# Mutating a minibinder against an S24 family peptidase

The target is an S24 family peptidase from Bacteroidales.

Target sequence: MLKADATKSNTRLIGEAYSASQRDADVSLVDFIPVSAHASFIEDYPCAAEFDQLPVILKSEEKADIESLKIFEVEGDSMIPTIQPGAMVLTKLIPECRWHYAEGVVVAAYDDFVVLKRVIRNELLTSNRIILGSDNERYGEMTVAAADLRAMFKAKRILSQDIY

Starting binder sequence: QSAALARARRGPDEDLSEEEKVAILKEAIRYLLGDLPPEYLTDDEAREARKELRAIRKVYRDRISEEATREALRYAQKIHNEYY

Modelled complex:
């Protein structure tokens, strides 16, 4: 009659199942675009590139369309004091058919550039342009022609930001 | 100034090192994006400068490595961020 090593097997199974099941259930993986990857991201857009991913806790409604989410690392100080350089900001793609509804803070891709700005006036329907501004008073407004706009992502929240 | 742009428009001489080609690109980027603050440019002038930069980058696209291209693009983004 063969002896079963139930104690050792049970301990291993519990440990493996506990770790894998709980982490997968609590965490969503979202594409991360570090500053070093901004140029590659824009050059290849809209073609899918493989990006590193970060684990994040998402709201239930956000899990339905994870592929539309991106995390951008912030370069520059144009949005201080609202968003600091080096912050990681969760964003959601705004489909082109909804660009004329864009408001609030966005990551905008136009020509070869990626910027984090606030929508000041959305004139895409009336004048084929969108007026973007900065929360940092050092900077003025900028006008982006609709023809030059390649993508916009609505900034949802700061996931990570150093305190200075 | 316009000399830097004319040099970039001609494209890279094949005898130049990759570092020299990147230096010419960066000089053109600085001329097109960095010589004047945005308040001295109309929206159309700024847009034309970006179009010119894209044209120059197409001339260099197959003449320099992907790594050098990314370096030039990062440089352009840094200068753009200084003003916008």

All structures and binding effects described here are computed predictions, and none has been measured.

## Step 1: R57I

The R57I variant is predicted to bind far less strongly than the starting design, which serves as the first template. Arg57, in binder helix 3, forms a salt bridge with target Asp112. With isoleucine there, the binder can no longer be placed reliably on the target. Loss of the charge pair is a plausible cause, though there are no new contacts to inspect. Arg57 stays.

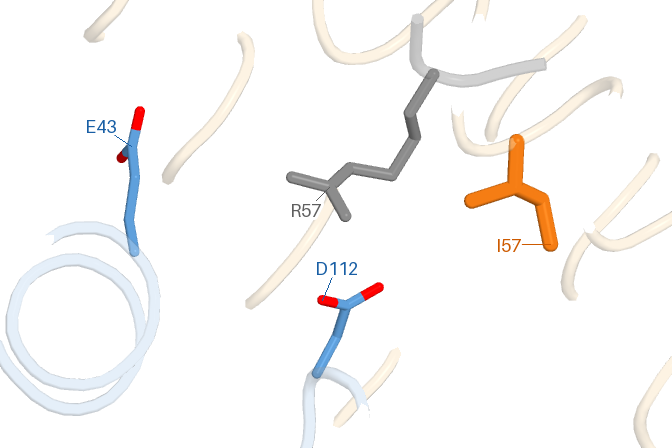
R57I beside target Glu43 and Asp112, with the old side chain in gray, the new one in orange and target residues in blue. Each close-up shows one of several predicted models, with close polar atoms joined by dashes; the text goes by what most predictions agree on, which may be fewer bonds.

## Step 2: K78R

The call for K78R is that predicted binding is flat. Neither lysine nor arginine at this helix 4 position keeps a lasting contact with the target, and the exchange preserves the positive charge. The template keeps Lys78.

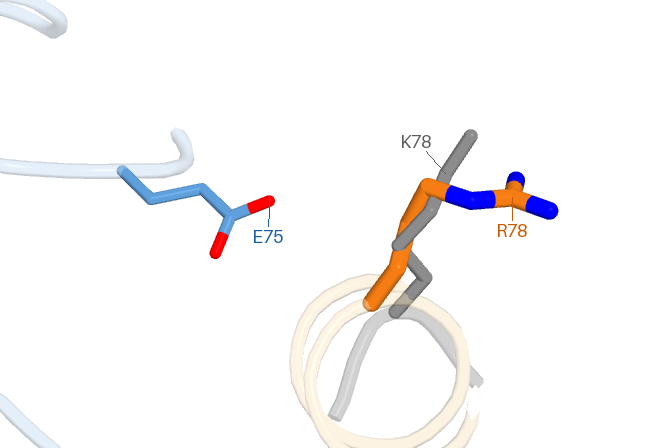
K78R, shown with target Glu75.

## Step 3: R50M

Mutant R50M is classified as strongly affinity-reducing in the prediction. Arg50, in helix 3, lies against target Tyr110, Asp111 and Phe113 and forms salt bridges with Asp111 and Asp148. The methionine variant yields no dependable model of the complex. Methionine is long and flexible but uncharged, which suggests that a nonpolar chain alone cannot satisfy this partly aromatic, partly acidic site. The mutation is dropped.

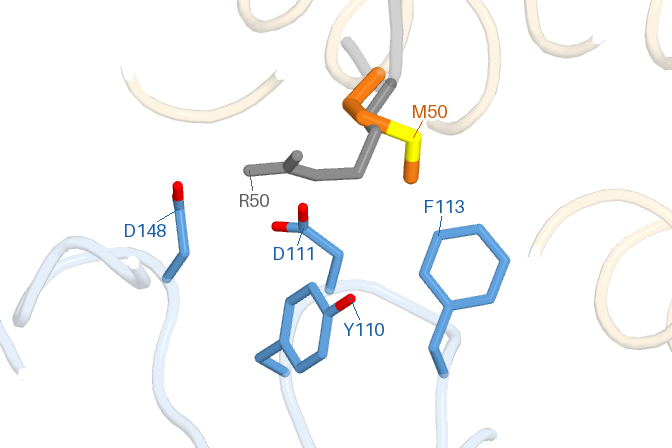
R50M among target Tyr110, Asp111, Phe113 and Asp148.

## Step 4: E66R

The verdict on E66R in the binder is that computed binding is greatly improved. Glu66, in helix 4, has no stable partner, whereas Arg66 forms salt bridges with target Glu43 and Asp44. Binder Arg70, a turn along the helix, also gains bridges to those residues. The charge reversal probably turns repulsion from this acidic target helix into attraction. This variant becomes the template.

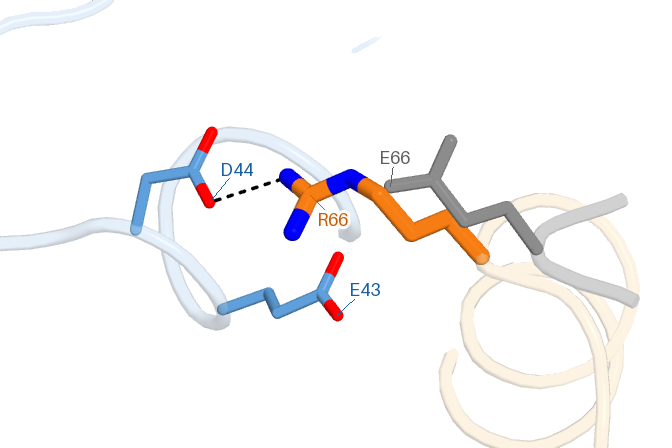
E66R with target Glu43 and Asp44.

## Step 5: Q77N

Modelling Q77N against the target places it below the template. Gln77, in helix 4, rests on target Phe113 and hydrogen-bonds to the backbone of Val114. The shorter asparagine keeps these contacts and adds a hydrogen bond to the backbone of target Asp112.

Elsewhere, binder Arg66 loses its bridge to target Glu43, and binder Arg70 comes away from target Ala39. These losses may outweigh the added bond in this template. The mutation is not adopted at this step.

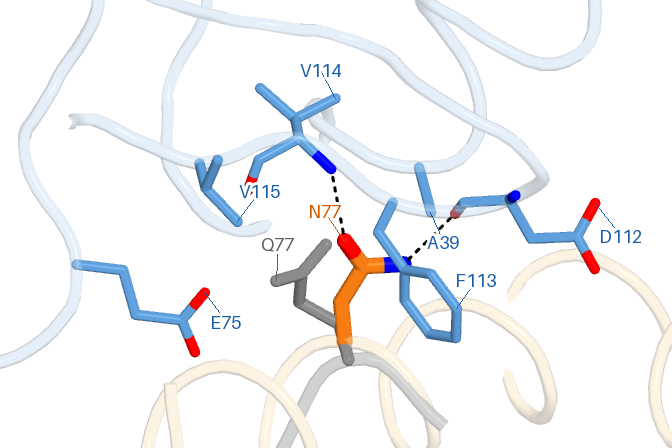
Q77N with target residues including Asp112, Phe113 and Val114.

## Step 6: E82Y

The E82Y variant is expected to bind more strongly. Glu82, near the end of helix 4, only grazes target Arg138 and Tyr139. Tyr82 hydrogen-bonds to Arg138 through its own backbone, and binder Leu73 gains contact with target Ala39. Since the new bond does not use the tyrosine ring, the benefit may be indirect, arising from a reseated helix or less negative charge near an acidic surface. Tyr82 joins the template.

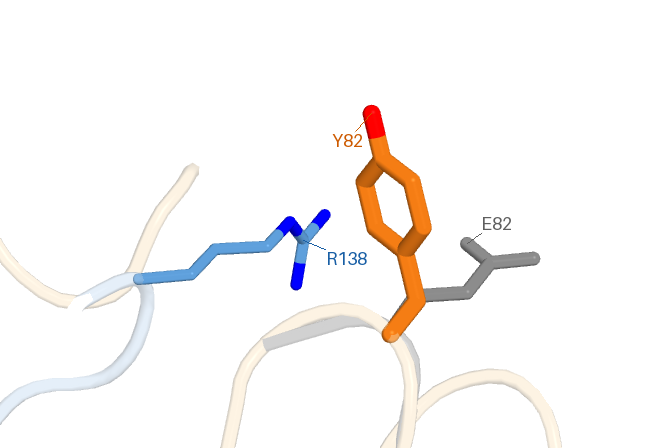
E82Y next to target Arg138.

## Step 7: R47Q

For R47Q, the call is that predicted binding is down. Arg47, in helix 3, lies against target Ala145 and Asp148 and forms a salt bridge with the latter. Gln47 hardly reaches either residue. Glutamine is shorter and neutral, so the decline probably reflects the loss of both reach and charge. The template retains Arg47.

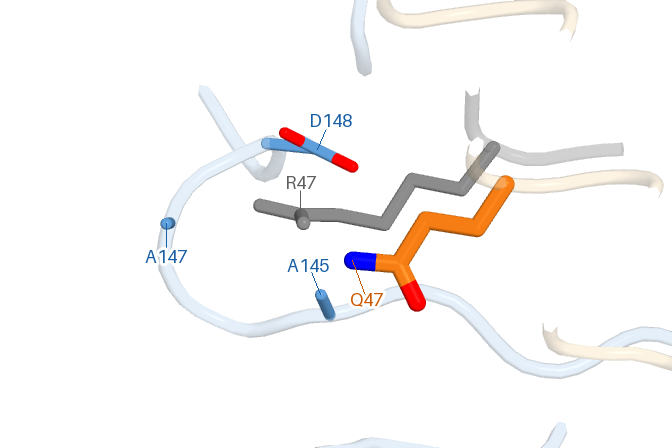
R47Q with target Ala145, Ala147 and Asp148.

## Step 8: R70L

The prediction classifies mutant R70L as affinity-enhancing. In the current template, Arg70 of helix 4 sits against target Ala39 and Ser40, without the salt bridges it showed in step 4. Leu70 keeps that packing and extends it to target Glu43. Binder Arg57 gains a bridge to Glu43, while binder Leu73 loses touch with Ala39.

A compact hydrophobic side chain seems to suit a position whose role is now packing. Leu70 is carried forward.

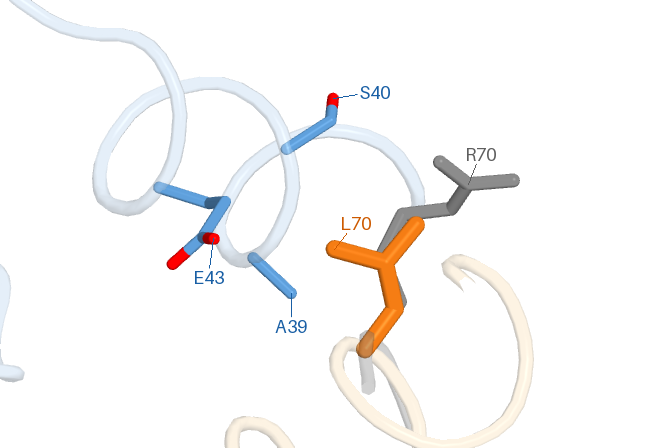
R70L against target Ala39, Ser40 and Glu43.

## Step 9: K51R

The binding verdict for K51R is steady, as computed. Lys51, in helix 3, has no persistent target contact in this template, and Arg51 merely brushes target Asp148. Binder Thr69 gains packing with target Glu43, and binder Leu73 with target Ala39 and Ile42, but these additions bring no clear benefit. Lys51 remains.

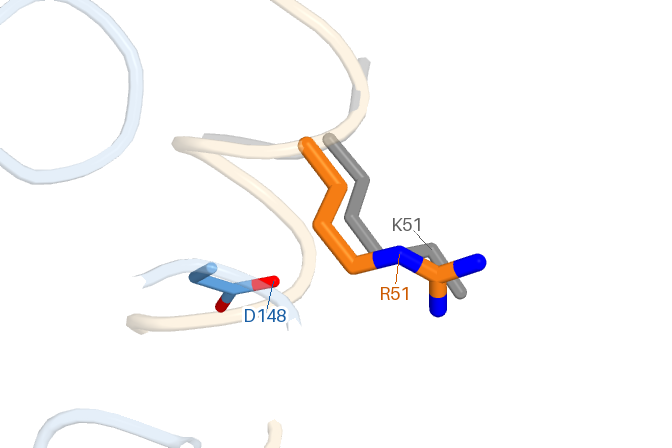
K51R near target Asp148.

## Step 10: Q77A

Modelling puts Q77A level with the template. Gln77 contacts target Phe113 and Val114 and hydrogen-bonds to the Val114 backbone, while Ala77 retains only a glancing touch on Phe113. The glutamine's bond may contribute little overall, or alanine's preference for helices may offset its loss. The template is unchanged.

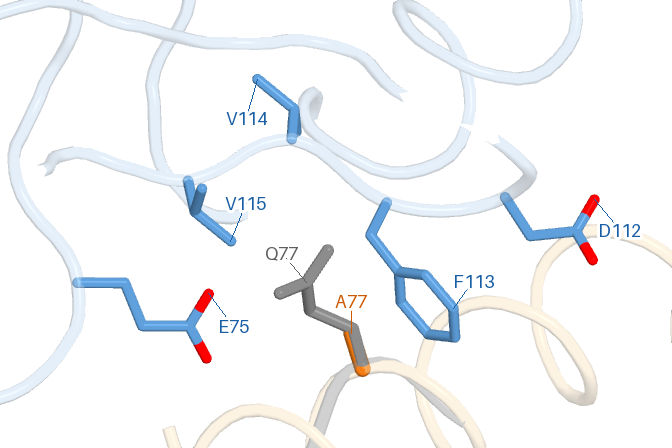
Q77A with target residues including Phe113 and Val114.

## Step 11: E48A, R63H, A72V and Q77N

The variant combining E48A, R63H, A72V and Q77N is predicted to bind more strongly. Binder positions 48 in helix 3, 63 in a loop and 72 in helix 4 make no sustained target contact before or after. Asn77 again hydrogen-bonds to the backbones of target Asp112 and Val114 and rests on Phe113.

The contacts of helix 3 also rearrange. Arg50 gains a hydrogen bond to the backbone of target Thr143 and loses its bridge to target Asp148. Lys51 now lies against Asp148 and pairs with target Asp111, while binder Arg54 gives up its own bridge to Asp111.

Q77N alone is unfavorable in the earlier template of step 5, so its effect may depend on context, or the other mutations may outweigh it. No single mutation can be credited, and all four enter the template.

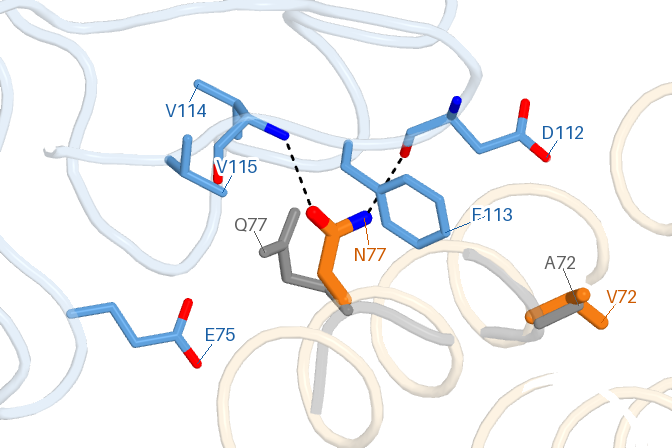
Q77N and A72V with target residues including Asp112, Phe113 and Val114.

## Step 12: R50Y, K51L, A76L and Y84W

The call for R50Y, K51L, A76L and Y84W together is that predicted binding is sharply down. Tyr50 keeps only the contact with target Phe113, giving up arginine's interactions with Tyr110, Asp111 and Thr143. Leu51 loses lysine's bridges to target Asp111 and Asp148. In helix 4, Leu76 meets target Asp112 and Phe113, where alanine only skims Phe113. At the binder's tail, Trp84 preserves tyrosine's packing with target Met142 and its backbone hydrogen bond to target Lys117.

Binder Leu33 and Arg47 also lose packing with target Phe113 and Ala145, respectively, and binder Arg54 trades a hydrogen bond to the Asp111 backbone for a salt bridge. Removing positive charge from this acidic patch is a likely cause, although the mutations are not tested separately. None is kept.

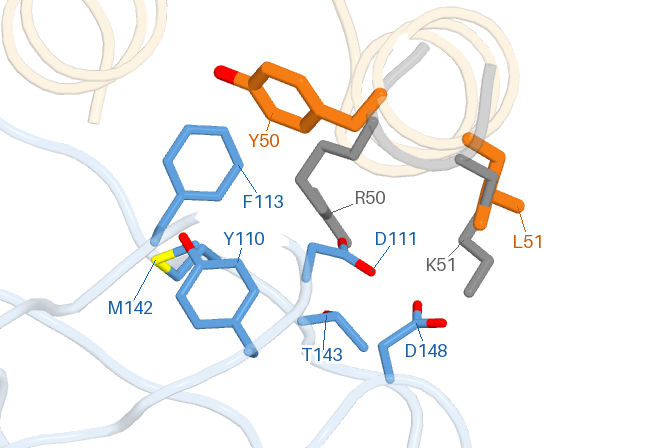
R50Y and K51L with target residues including Tyr110, Asp111, Phe113 and Asp148.

## Step 13: R61A

Mutant R61A has a predicted classification of affinity-neutral. Arg61, in helix 3, lies against target Glu43 and forms a salt bridge with it, whereas alanine has no regular contact. Binder Arg54, Leu70 and Leu73 also lose contacts with the target's Asp111 backbone, Glu43 and Ala39, respectively. The bridge may be dispensable because binder Arg57 also pairs with Glu43. The template keeps Arg61.

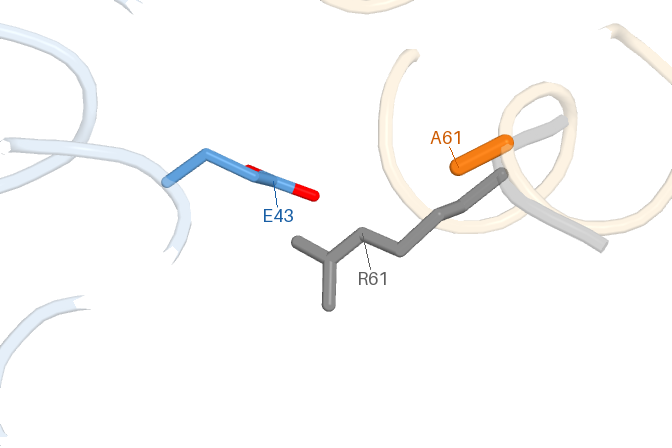
R61A beside target Glu43.

## Step 14: R74S

With R74S in the binder, the verdict is that modelled binding holds steady. Arginine and serine alike make only marginal contact with target Ala39, so this helix 4 side chain appears to contribute little to the interface. Arg74 stays.

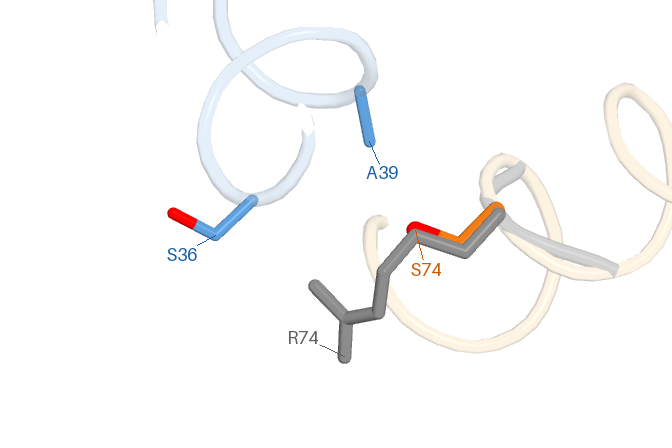
R74S with target Ser36 and Ala39.

## Step 15: K51H, T69N, L73R and A76L

Modelling K51H, T69N, L73R and A76L against the target places the combination far below the template. His51 replaces lysine's salt bridges to target Asp111 and Asp148 with hydrogen bonds. In helix 4, Asn69 loses threonine's contact with target Glu43. Arg73 still meets target Ala39 and Glu43 but lacks leucine's packing with Ile42 and Asp112, and Leu76 again reaches target Asp112 and Phe113.

Binder Arg50 loses its packing with target Asp111 and its bond to the Thr143 backbone. Binder Arg54 makes the same trade as in step 12, and binder Asn81 gains a hydrogen bond to target Glu75.

Weaker charge pairing and disturbed packing could both contribute. A76L appears here and in step 12, so crowding is also possible, but that mutation is never isolated. The set is discarded.

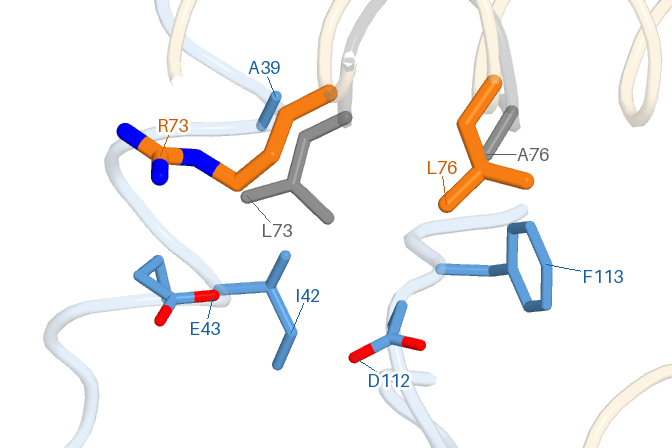
L73R and A76L with target Ala39, Ile42, Glu43, Asp112 and Phe113.

## Step 16: H80Y

The H80Y variant is expected to bind about as strongly as the template. His80, in helix 4, hydrogen-bonds to target Tyr110 and nestles against Tyr110 and Phe113. Tyrosine does the same and also reaches target Val115.

Binder Asn81 and Tyr82 gain hydrogen bonds with target Val114 and Tyr139, respectively, while binder Arg50 exchanges its bond to target Thr143 for a bridge to Asp148. Either ring seems adequate, and the extra contacts give no clear advantage. His80 is retained.

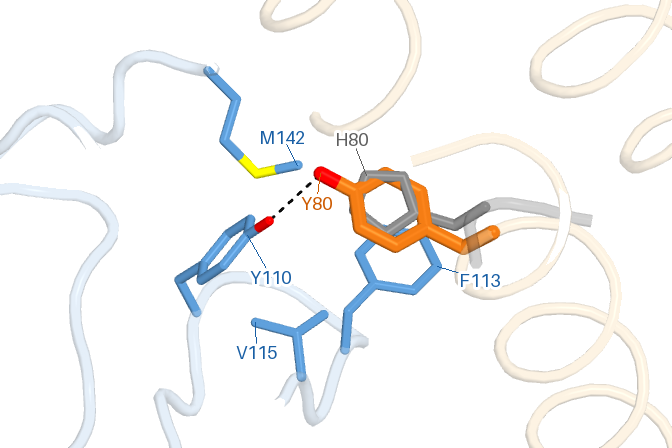
H80Y among target Tyr110, Phe113, Val115 and Met142.

## The final design and what the target favors

The best design is the template from step 11, carrying E48A, R63H, E66R, R70L, A72V, Q77N and E82Y. It is predicted to bind far better than the starting design, and its interface is modelled with confidence.

Final binder sequence: QSAALARARRGPDEDLSEEEKVAILKEAIRYLLGDLPPEYLTDDEARAARKELRAIRKVYRDHISREATLEVLRYANKIHNYYY

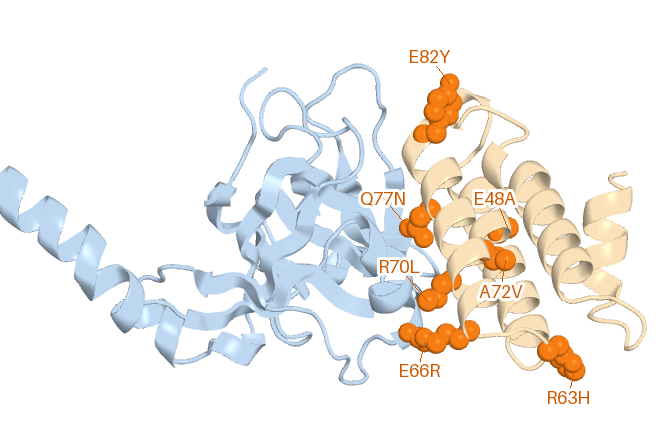
The final complex, with the target in pale blue, the binder in pale orange and side chains that differ from the start as orange spheres.

The predictions favor long, positively charged side chains facing the target's acidic patches. On binder helix 3, Arg47, Arg50, Lys51, Arg54 and Arg57 engage the region of target Asp111, Asp112 and Asp148. Single mutations support arginine at 47 and especially at 50 and 57. On helix 4, arginine is much preferred to glutamate at 66, opposite target Glu43 and Asp44.

They also favor nonpolar packing alongside those charges. Binder Leu70 and Leu73 cover the target helix around Ala39, while binder Leu33, Arg50 and a histidine or tyrosine ring at 80 surround target Phe113. At the edge, binder Asp43 hydrogen-bonds to target Thr143, binder Tyr84 meets target Lys117 and Met142, and tyrosine is preferred to glutamate at binder position 82. Binder Asn77 bonds to the target backbone, but is favored only as part of a combination.

The changes to avoid, on these predictions, are those that remove the positive charge at binder positions 47, 50 or 57, along with combinations that replace Lys51 and enlarge Ala76 while disturbing Arg50 or Leu73. The mutations tried at 61, 74 and 78 make little difference, and added contacts do not by themselves ensure stronger predicted binding.